Designing a minibinder for a head decoration protein

How does a small helical protein take hold of a surface where oily and charged side chains lie side by side? The target here, a head decoration protein from Kiritimatiellota, presents strands and loops that mix leucine, proline and tyrosine with acidic and basic residues. Covering nonpolar groups is generally favorable, but covering polar ones costs them their contact with water.

Target sequence: MSQSNVKFGPVPFNCGEDLTAAADHLAVLSHDTGTPQMLLPDSLTALALYLVLEGAAIGATGYFLPITGAANVRLPLIGTCNPGDTLVLADPTVEGQPGKVIVLPEDAGTYRVVAIAEEAGIDTQLVLARPANLGTITVA

Starting binder: SADLSPEELAAELQAVKEAIAEIEARNGMGPGRPHKPGSVEPFEEERARMTPEDYARWRELHRRAMAYVIARYARRQ

Predicted starting complex, target first:
Amino acid sequence: MSQSNVKFGPVPFNCGEDLTAAADHLAVLSHDTGTPQMLLPDSLTALALYLVLEGAAIGATGYFLPITGAANVRLPLIGTCNPGDTLVLADPTVEGQPGKVIVLPEDAGTYRVVAIAEEAGIDTQLVLARPANLGTITVA
Amino acid sequence: SADLSPEELAAELQAVKEAIAEIEARNGMGPGRPHKPGSVEPFEEERARMTPEDYARWRELHRRAMAYVIARYARRQ
Repeated sequence: MSQSNVKFGPVPFNCGEDLTAAADHLAVLSHDTGTPQMLLPDSLTALALYLVLEGAAIGATGYFLPITGAANVRLPLIGTCNPGDTLVLADPTVEGQPGKVIVLPEDAGTYRVVAIAEEAGIDTQLVLARPANLGTITVA
Repeated sequence: SADLSPEELAAELQAVKEAIAEIEARNGMGPGRPHKPGSVEPFEEERARMTPEDYARWRELHRRAMAYVIARYARRQ
């Protein structure tokens, strides 16, 4: 029986890409190859349900924290935020942004909601946030 | 754990990672090896490559590493 499906706390998964530099980033569990593998988000709406606690090389085992409403997390912020701001996945097509968060943009688009900021944050900060609203928001 | 200093946690985590690497090396595994397509169970390839004793130890070491990693994360909160 796998520990990844039974208990709270970190769970181990194969890394589907090199995640050695991805600590604190959001990650997505993929079954596209059959084997469950962790990847950085590749779209604005990716189901980023895990944090990388300890990444590893491609094909090796990393350690990931399921994001639940039970505890606050610290998320890598692009730009700035204020307490109460809605944090969504950053644009994964921009170098350096996969697995990070931004304040919900004013630009049109559909965004994966990750959390609500619980403190003011500055660019590159691991900002304290409460996981919330794992759905999407469409800005017209 | 909550009783270890940050330095002790780092040392314990490093020791566990080294033990994992030793088990992997003696079973012909190493960093950067891609998983074969078609496996549907977590760690099916790892189990197939290792002796039962090494696989059990490898799984225990990962459990131990995760306990250290979550303790480290909790201190930053």

None of these binders has been made or tested, so all structures and binding effects are predictions. Each variant is compared with the parent sequence, the best design up to that point. Target residues are always marked as such; all other residues, and all mutations, belong to the binder.

In the starting model, the binder's third helix lies across target Pro10, Leu53 and Tyr63. A long loop hydrogen-bonds to the target's backbone, and Lys17, in the first helix, joins Arg72 in pairing with target Glu54.

1. What happens when G32R, M66F and V69A are made together? The combination is predicted to be very harmful. The binder adopts a different pose, and loop position 32 trades its backbone hydrogen bond with target Ile58 for contact with target Pro12. In the third helix, Phe66 reaches target Leu53 but loses methionine's contacts with target Val11 and Pro12, while Ala69 keeps valine's partners. The larger side chains may not fit the original arrangement.

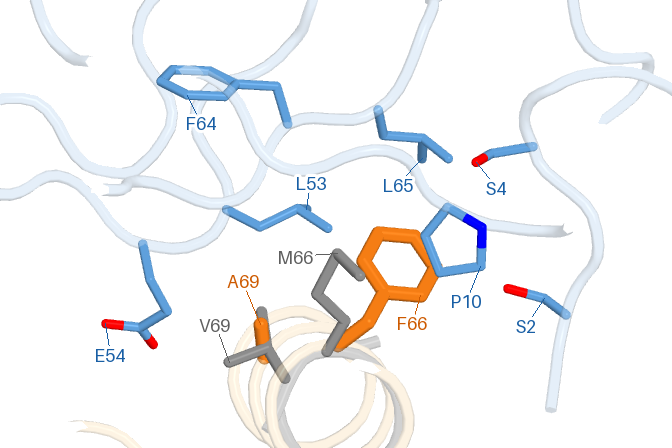
M66F and V69A near target Pro10, Leu53 and Glu54, with old side chains in gray, new ones in orange and target residues in blue. Here and below, any dashes link polar atoms that lie close in one sampled model; the text counts only contacts that most of the models share.

2. How do R76F and Q77V fare at the binder's tail? They are predicted to be harmless but no improvement, so the parent sequence stays. The salt bridge from Arg76 to target Asp24 gives way to phenylalanine resting against target Arg74 and Leu126, and position 77 moves from target Arg74 to target Val73. In the shifted pose, new nonpolar packing may offset the lost charge pair.

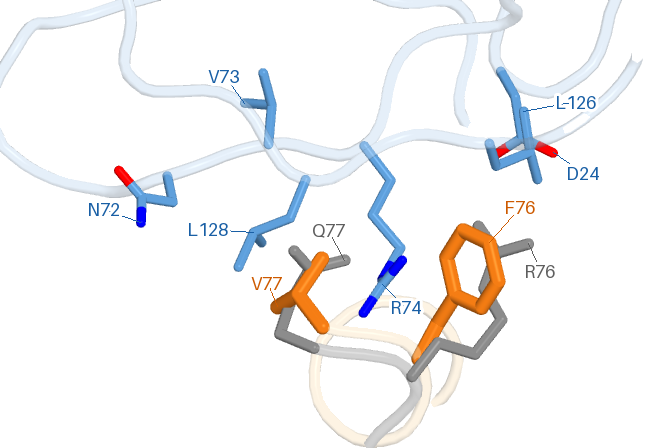
R76F and Q77V with target Asp24, Val73, Arg74 and Leu126.

3. What about G32A, W58F and V69A? This set is predicted to be helpful, and the variant becomes the parent sequence. As the pose shifts, the backbone at position 32 bonds to target Thr61 in place of target Ile58. Ala69 stays against target Leu53 but leaves target Glu54, and Phe58 has no lasting contact where tryptophan grazed target Thr61. Ile70 gains target Leu53 and Arg76 gains target Leu126, although Gly38 and Ser39 lose backbone bonds. Smaller helix side chains may allow better seating, but no single mutation can take the credit.

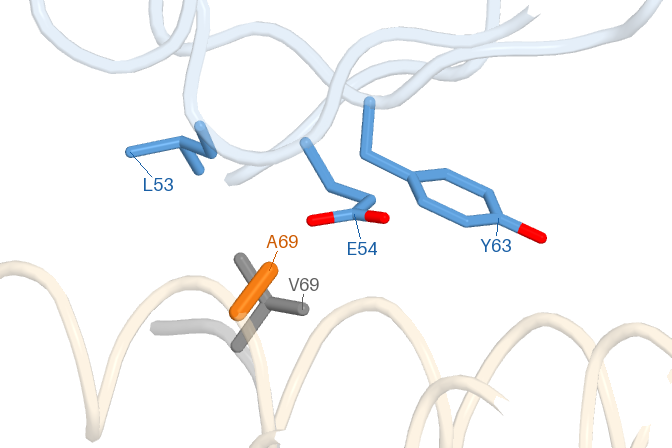
V69A beside target Leu53, Glu54 and Tyr63.

4. What does A32R do on its own? It is predicted to be harmful. Alanine's backbone hydrogen bond to target Thr61 disappears, and arginine only brushes target Ile58, Gly59 and Ala60. Farther away, Arg72 loses its bond to the backbone of target Leu53. A small residue probably suits a loop that approaches the target through its main chain.

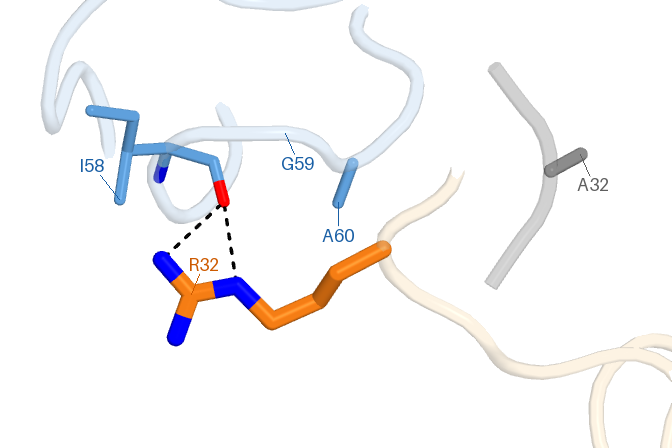
A32R near target Ile58, Gly59 and Ala60, with the old binder laid onto the new pose.

5. How does the binder respond to L13F with A69R? The pair is predicted to be severely harmful. In the parent sequence, Leu13 of the first helix touches target Glu54, and Ala69 sits against target Leu53. The variant cannot be placed reliably, so its contacts are unknown. Crowding a long, charged arginine against leucine is a plausible cause, though the added phenylalanine could also contribute.

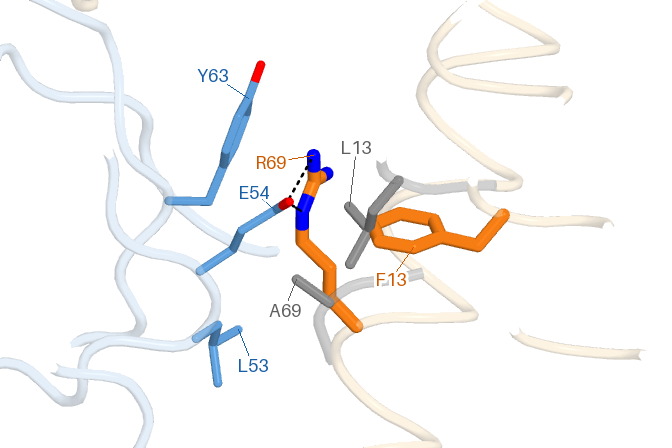
A69R and L13F with target Leu53, Glu54 and Tyr63.

6. What follows from K17Y and P34F? Together they are predicted to be very harmful. Tyr17 leans on target Tyr63, giving up lysine's salt bridge with target Glu54 and its hydrogen bond to the backbone of target Gly55. In the loop, Phe34 keeps proline's contacts with target Pro12 and Phe13 but not target Asn14. Met66 also loses part of its packing. Either the missing charge or the loss of proline's rigidity could be responsible.

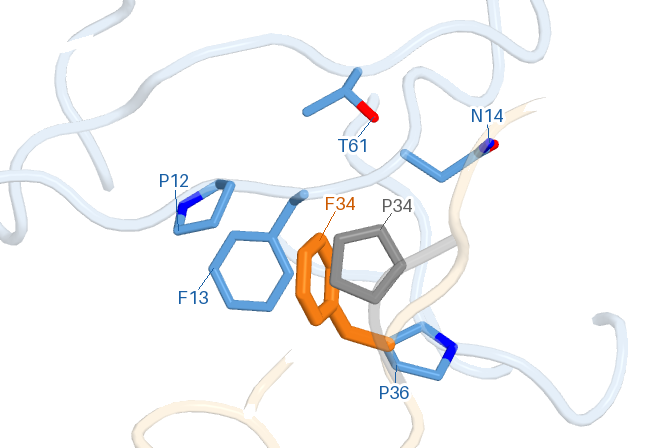
P34F near target Pro12, Phe13 and Asn14.

7. And Y73H together with R76D? These mutations are predicted to be harmful. Near the end of the third helix, His73 preserves much of tyrosine's packing and adds a hydrogen bond to target Asp24. Asp76 pairs with target Arg74, abandoning arginine's contacts with target Asp24 and Leu126. The new polar interactions apparently do not repay what is lost, perhaps because exposed ones must compete with water.

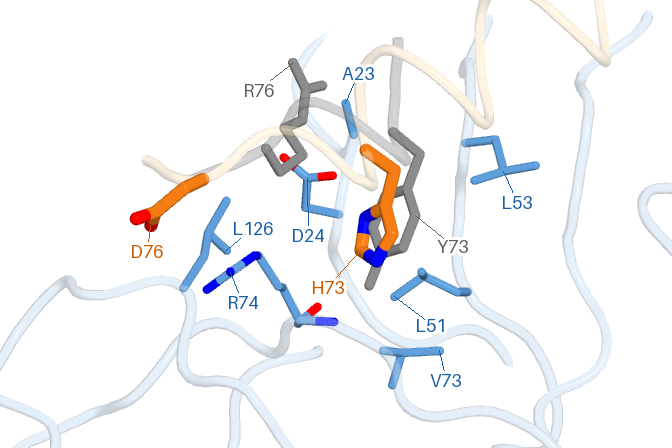
Y73H and R76D among target Asp24, Leu51, Leu53, Arg74 and Leu126.

8. What is the effect of K17L and R76E? The change is predicted to be strongly harmful. Leu17 cannot form lysine's salt bridge and hardly reaches target Glu54, while Glu76 puts a negative charge beside target Asp24, arginine's former partner. Removing one attraction while turning another into repulsion is the likely explanation.

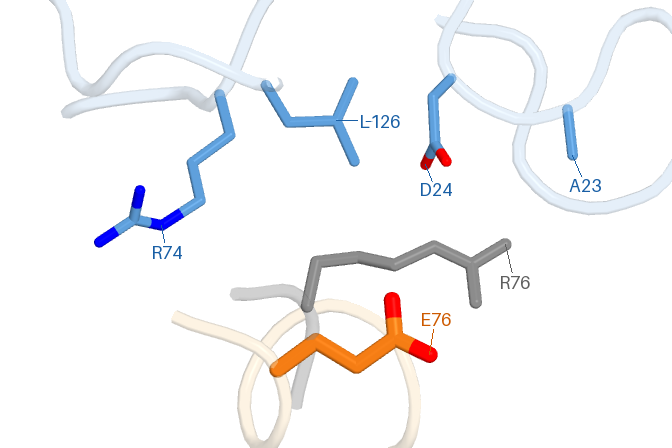
R76E beside target Asp24, Arg74 and Leu126.

9. What comes of H35P and I70L? The pair is predicted to be helpful, and both mutations are carried forward. Pro35 keeps histidine's contact with target Thr35 and adds target Gln37, while nearby Ser39 gains a backbone hydrogen bond to target Thr35. Leu70 covers target Pro10 as well as isoleucine's partners, target Leu53 and Leu65. A stiffer loop, a better nonpolar fit or both may account for the gain.

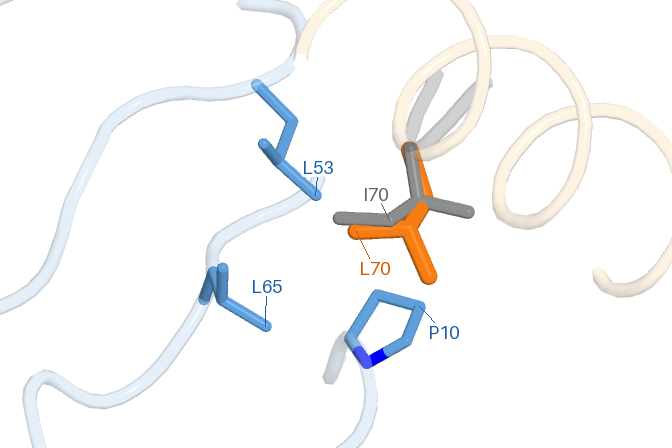
I70L with target Pro10, Leu53 and Leu65.

10. How do P35N and H62Y compare with the parent sequence? They are predicted to be harmful. Asn35 leaves target Thr35 and Gln37 to bond with the backbone of target Pro12. In the third helix, Tyr62 adds contact with target Pro12 and hydrogen-bonds to target Thr61, where histidine bonded to target Tyr63. The pose shifts, costing the Lys17 salt bridge and backbone bonds from Arg33 and Ser39, which may outweigh the additions.

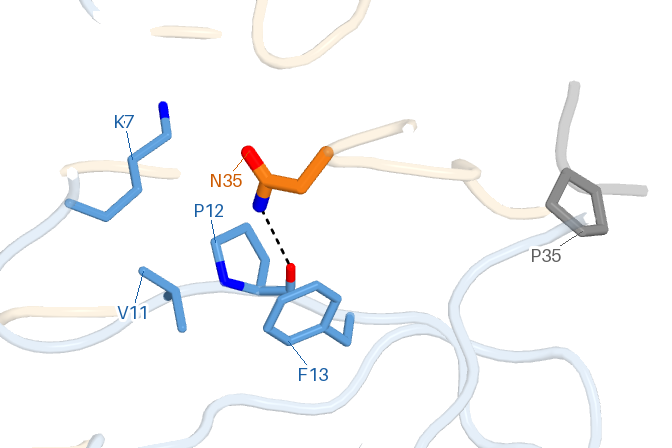
P35N near target Val11, Pro12 and Phe13, with the old binder superimposed on the new pose.

11. What do A32D and R72K bring? This pairing is predicted to be harmful. Asp32 loses alanine's contact with target Gly59, and the neighboring loop sheds backbone bonds. Lys72 retains the salt bridge with target Glu54 but not arginine's hydrogen bond to the backbone of target Leu53. Arginine's branched tip can serve several partners at once, which may matter here, although the loop change could equally explain the result.

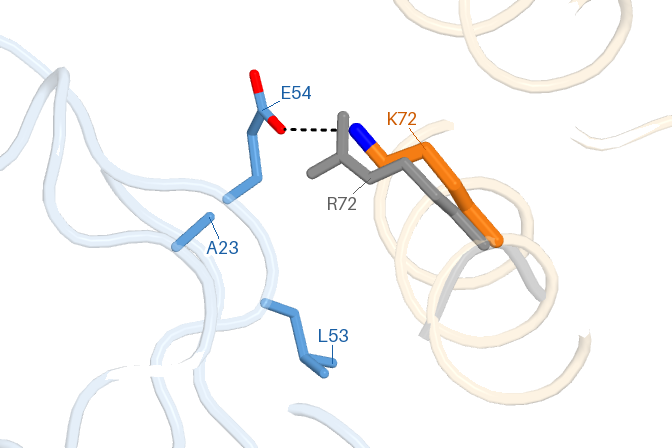
R72K with target Ala23, Leu53 and Glu54.

12. Does R49T make a difference? It is predicted to be harmless, with no real gain, and is not kept. Neither arginine nor threonine at this second-helix position holds a contact with the target. Arg33 and Pro35 pick up contacts with target Asn14, to no evident benefit.

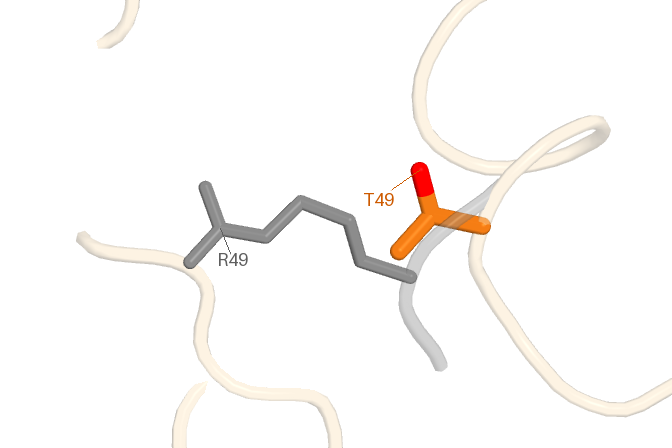
R49T, with no target residue near enough to be drawn.

13. What happens with A65P and R76N? The combination is predicted to be very harmful. In the parent sequence, Ala65 lies against target Tyr63 and Arg76 pairs with target Asp24; for the variant, no trustworthy arrangement emerges. Proline lacks the backbone hydrogen that a helix needs and may distort the third helix, while neutral asparagine cannot supply a salt bridge.

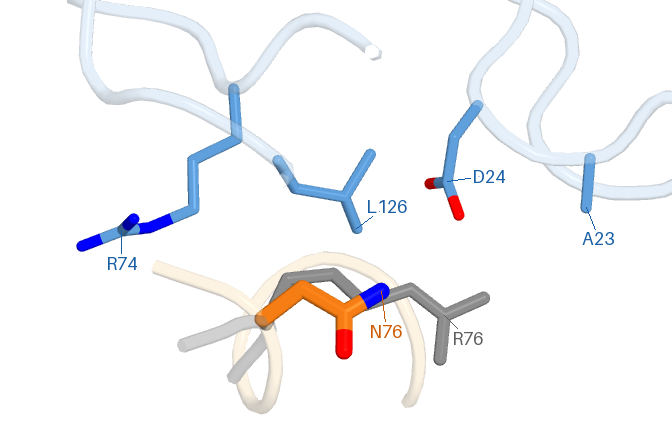
R76N with target Asp24, Arg74 and Leu126.

14. How does the set K36R, E41D and L70F turn out? It is predicted to be harmless but no better, leaving the parent sequence in place. In the loop, Arg36 skims the target much as lysine does, and Asp41 drops a contact with target Ser2. Phe70 meets the same target residues as leucine, Pro10, Leu53 and Leu65, though Arg76 loses some packing. This patch seems to accept nonpolar side chains of different shapes.

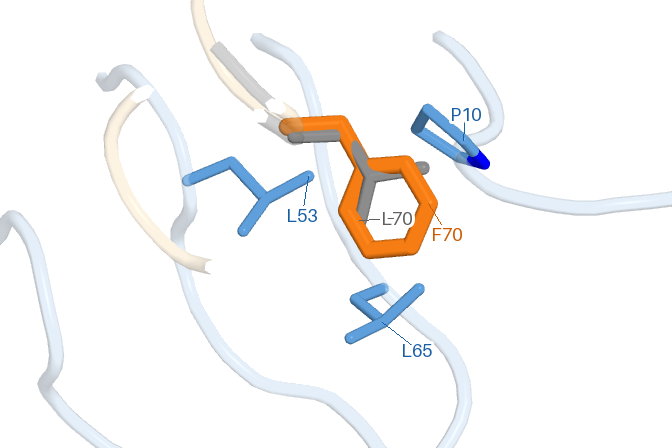
L70F against target Pro10, Leu53 and Leu65.

15. What about M66W with Y73V? These mutations are predicted to be severely harmful. Trp66 gains target Gly9 and Leu53 but leaves target Val11 and Pro12. Val73 keeps only target Leu53, losing tyrosine's contacts with target Leu51 and Arg74, including the hydrogen bond to the latter's backbone. Leu70 and Arg72 lose contacts too, suggesting that the helix no longer lies evenly on the strands.

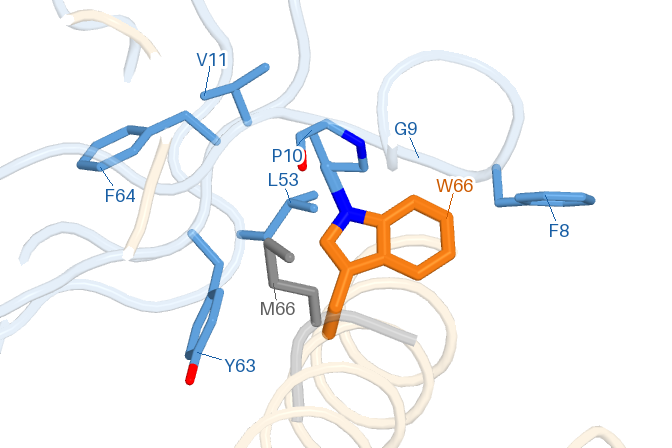
M66W near target Gly9, Pro10, Val11, Leu53 and Tyr63.

16. Where do K17G and M66V lead? The pair is predicted to be strongly harmful. Gly17 has no side chain to pair with target Glu54, and Val66 touches target Pro10 and Tyr63 without reaching target Val11 or Pro12. The pose shifts, and Arg33 and Pro35 lose contacts. Both new residues also favor helices less than those they replace, which could add to the damage.

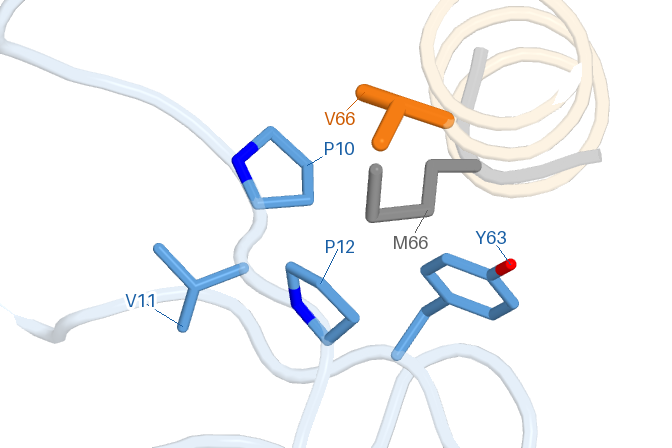
M66V with target Pro10, Val11, Pro12 and Tyr63.

17. What does E24Q do in the first helix? It is predicted to be helpful and joins the parent sequence. Neither glutamate nor glutamine makes a lasting contact with the target. In the loop, Arg33 gains a backbone hydrogen bond to target Asn14, Pro35 moves from target Thr35 to target Thr33, and Pro42 leaves target Pro12. These contacts do not clearly explain the gain.

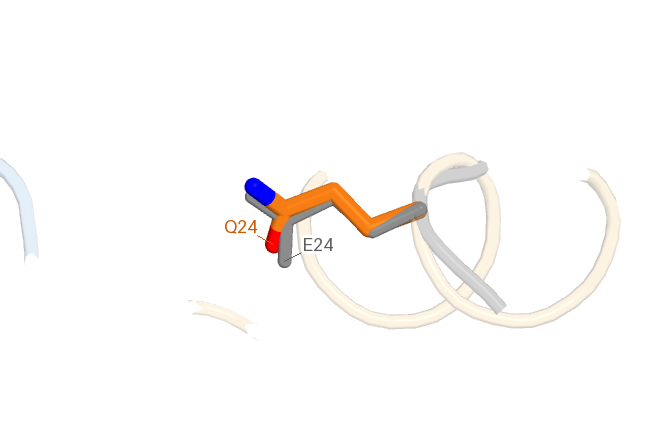
E24Q, with no target residue close enough to show.

18. And F43Q, in the long loop? This mutation is predicted to be very harmful. Phenylalanine rests on target Pro12 and Thr61, whereas glutamine finds no stable partner. The pose shifts, with Ala32 and Arg33 losing their hold on target Gly59. Since this is the only mutation, the ring probably anchors the loop in a way that a flexible polar side chain cannot.

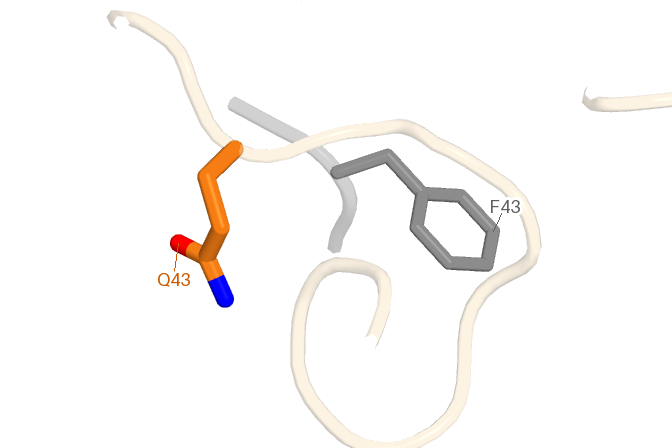
F43Q with the old binder laid onto the new pose and no target residue near enough to be drawn.

The best design overall is variant 17, which carries E24Q, G32A, H35P, W58F, V69A and I70L. It is predicted to be far better than the starting binder, and its interface is modelled with confidence.

Final sequence: SADLSPEELAAELQAVKEAIAEIQARNGMGPARPPKPGSVEPFEEERARMTPEDYARFRELHRRAMAYALARYARRQ

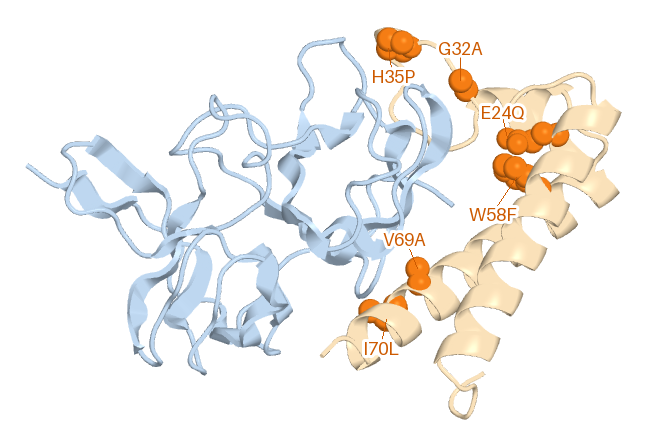
The whole final complex, with the target in pale blue, the binder in pale orange and side chains that differ from the start as orange spheres.

What, then, does this target want from a binder? The predictions favor a helix that lays well-fitted nonpolar side chains across the strands. Ala65 and Ala69 sit against target Tyr63 and Leu53, His62 bonds to target Tyr63, and Tyr73 combines packing with a bond to the backbone of target Arg74. Position 70 carries leucine and appears to tolerate isoleucine or phenylalanine. Met66 reaches target Val11 and Pro12, which phenylalanine, tryptophan and valine all miss, although none of these is tried alone.

Around that core, the predictions favor Lys17 and Arg72 beside target Glu54, and Arg76 beside target Asp24. This evidence also comes from combined mutations, and phenylalanine can stand in at position 76 in one of them. In the loop, the clearest preferences are for the Phe43 ring and a small residue at position 32, while Pro35 has support only from paired changes. Gln24 helps for reasons that remain unclear.

The predictions argue against arginine or aspartate at position 32, a polar replacement for Phe43, proline within the third helix, arginine at position 69, removal of the charge at position 17 and an acidic residue at position 76.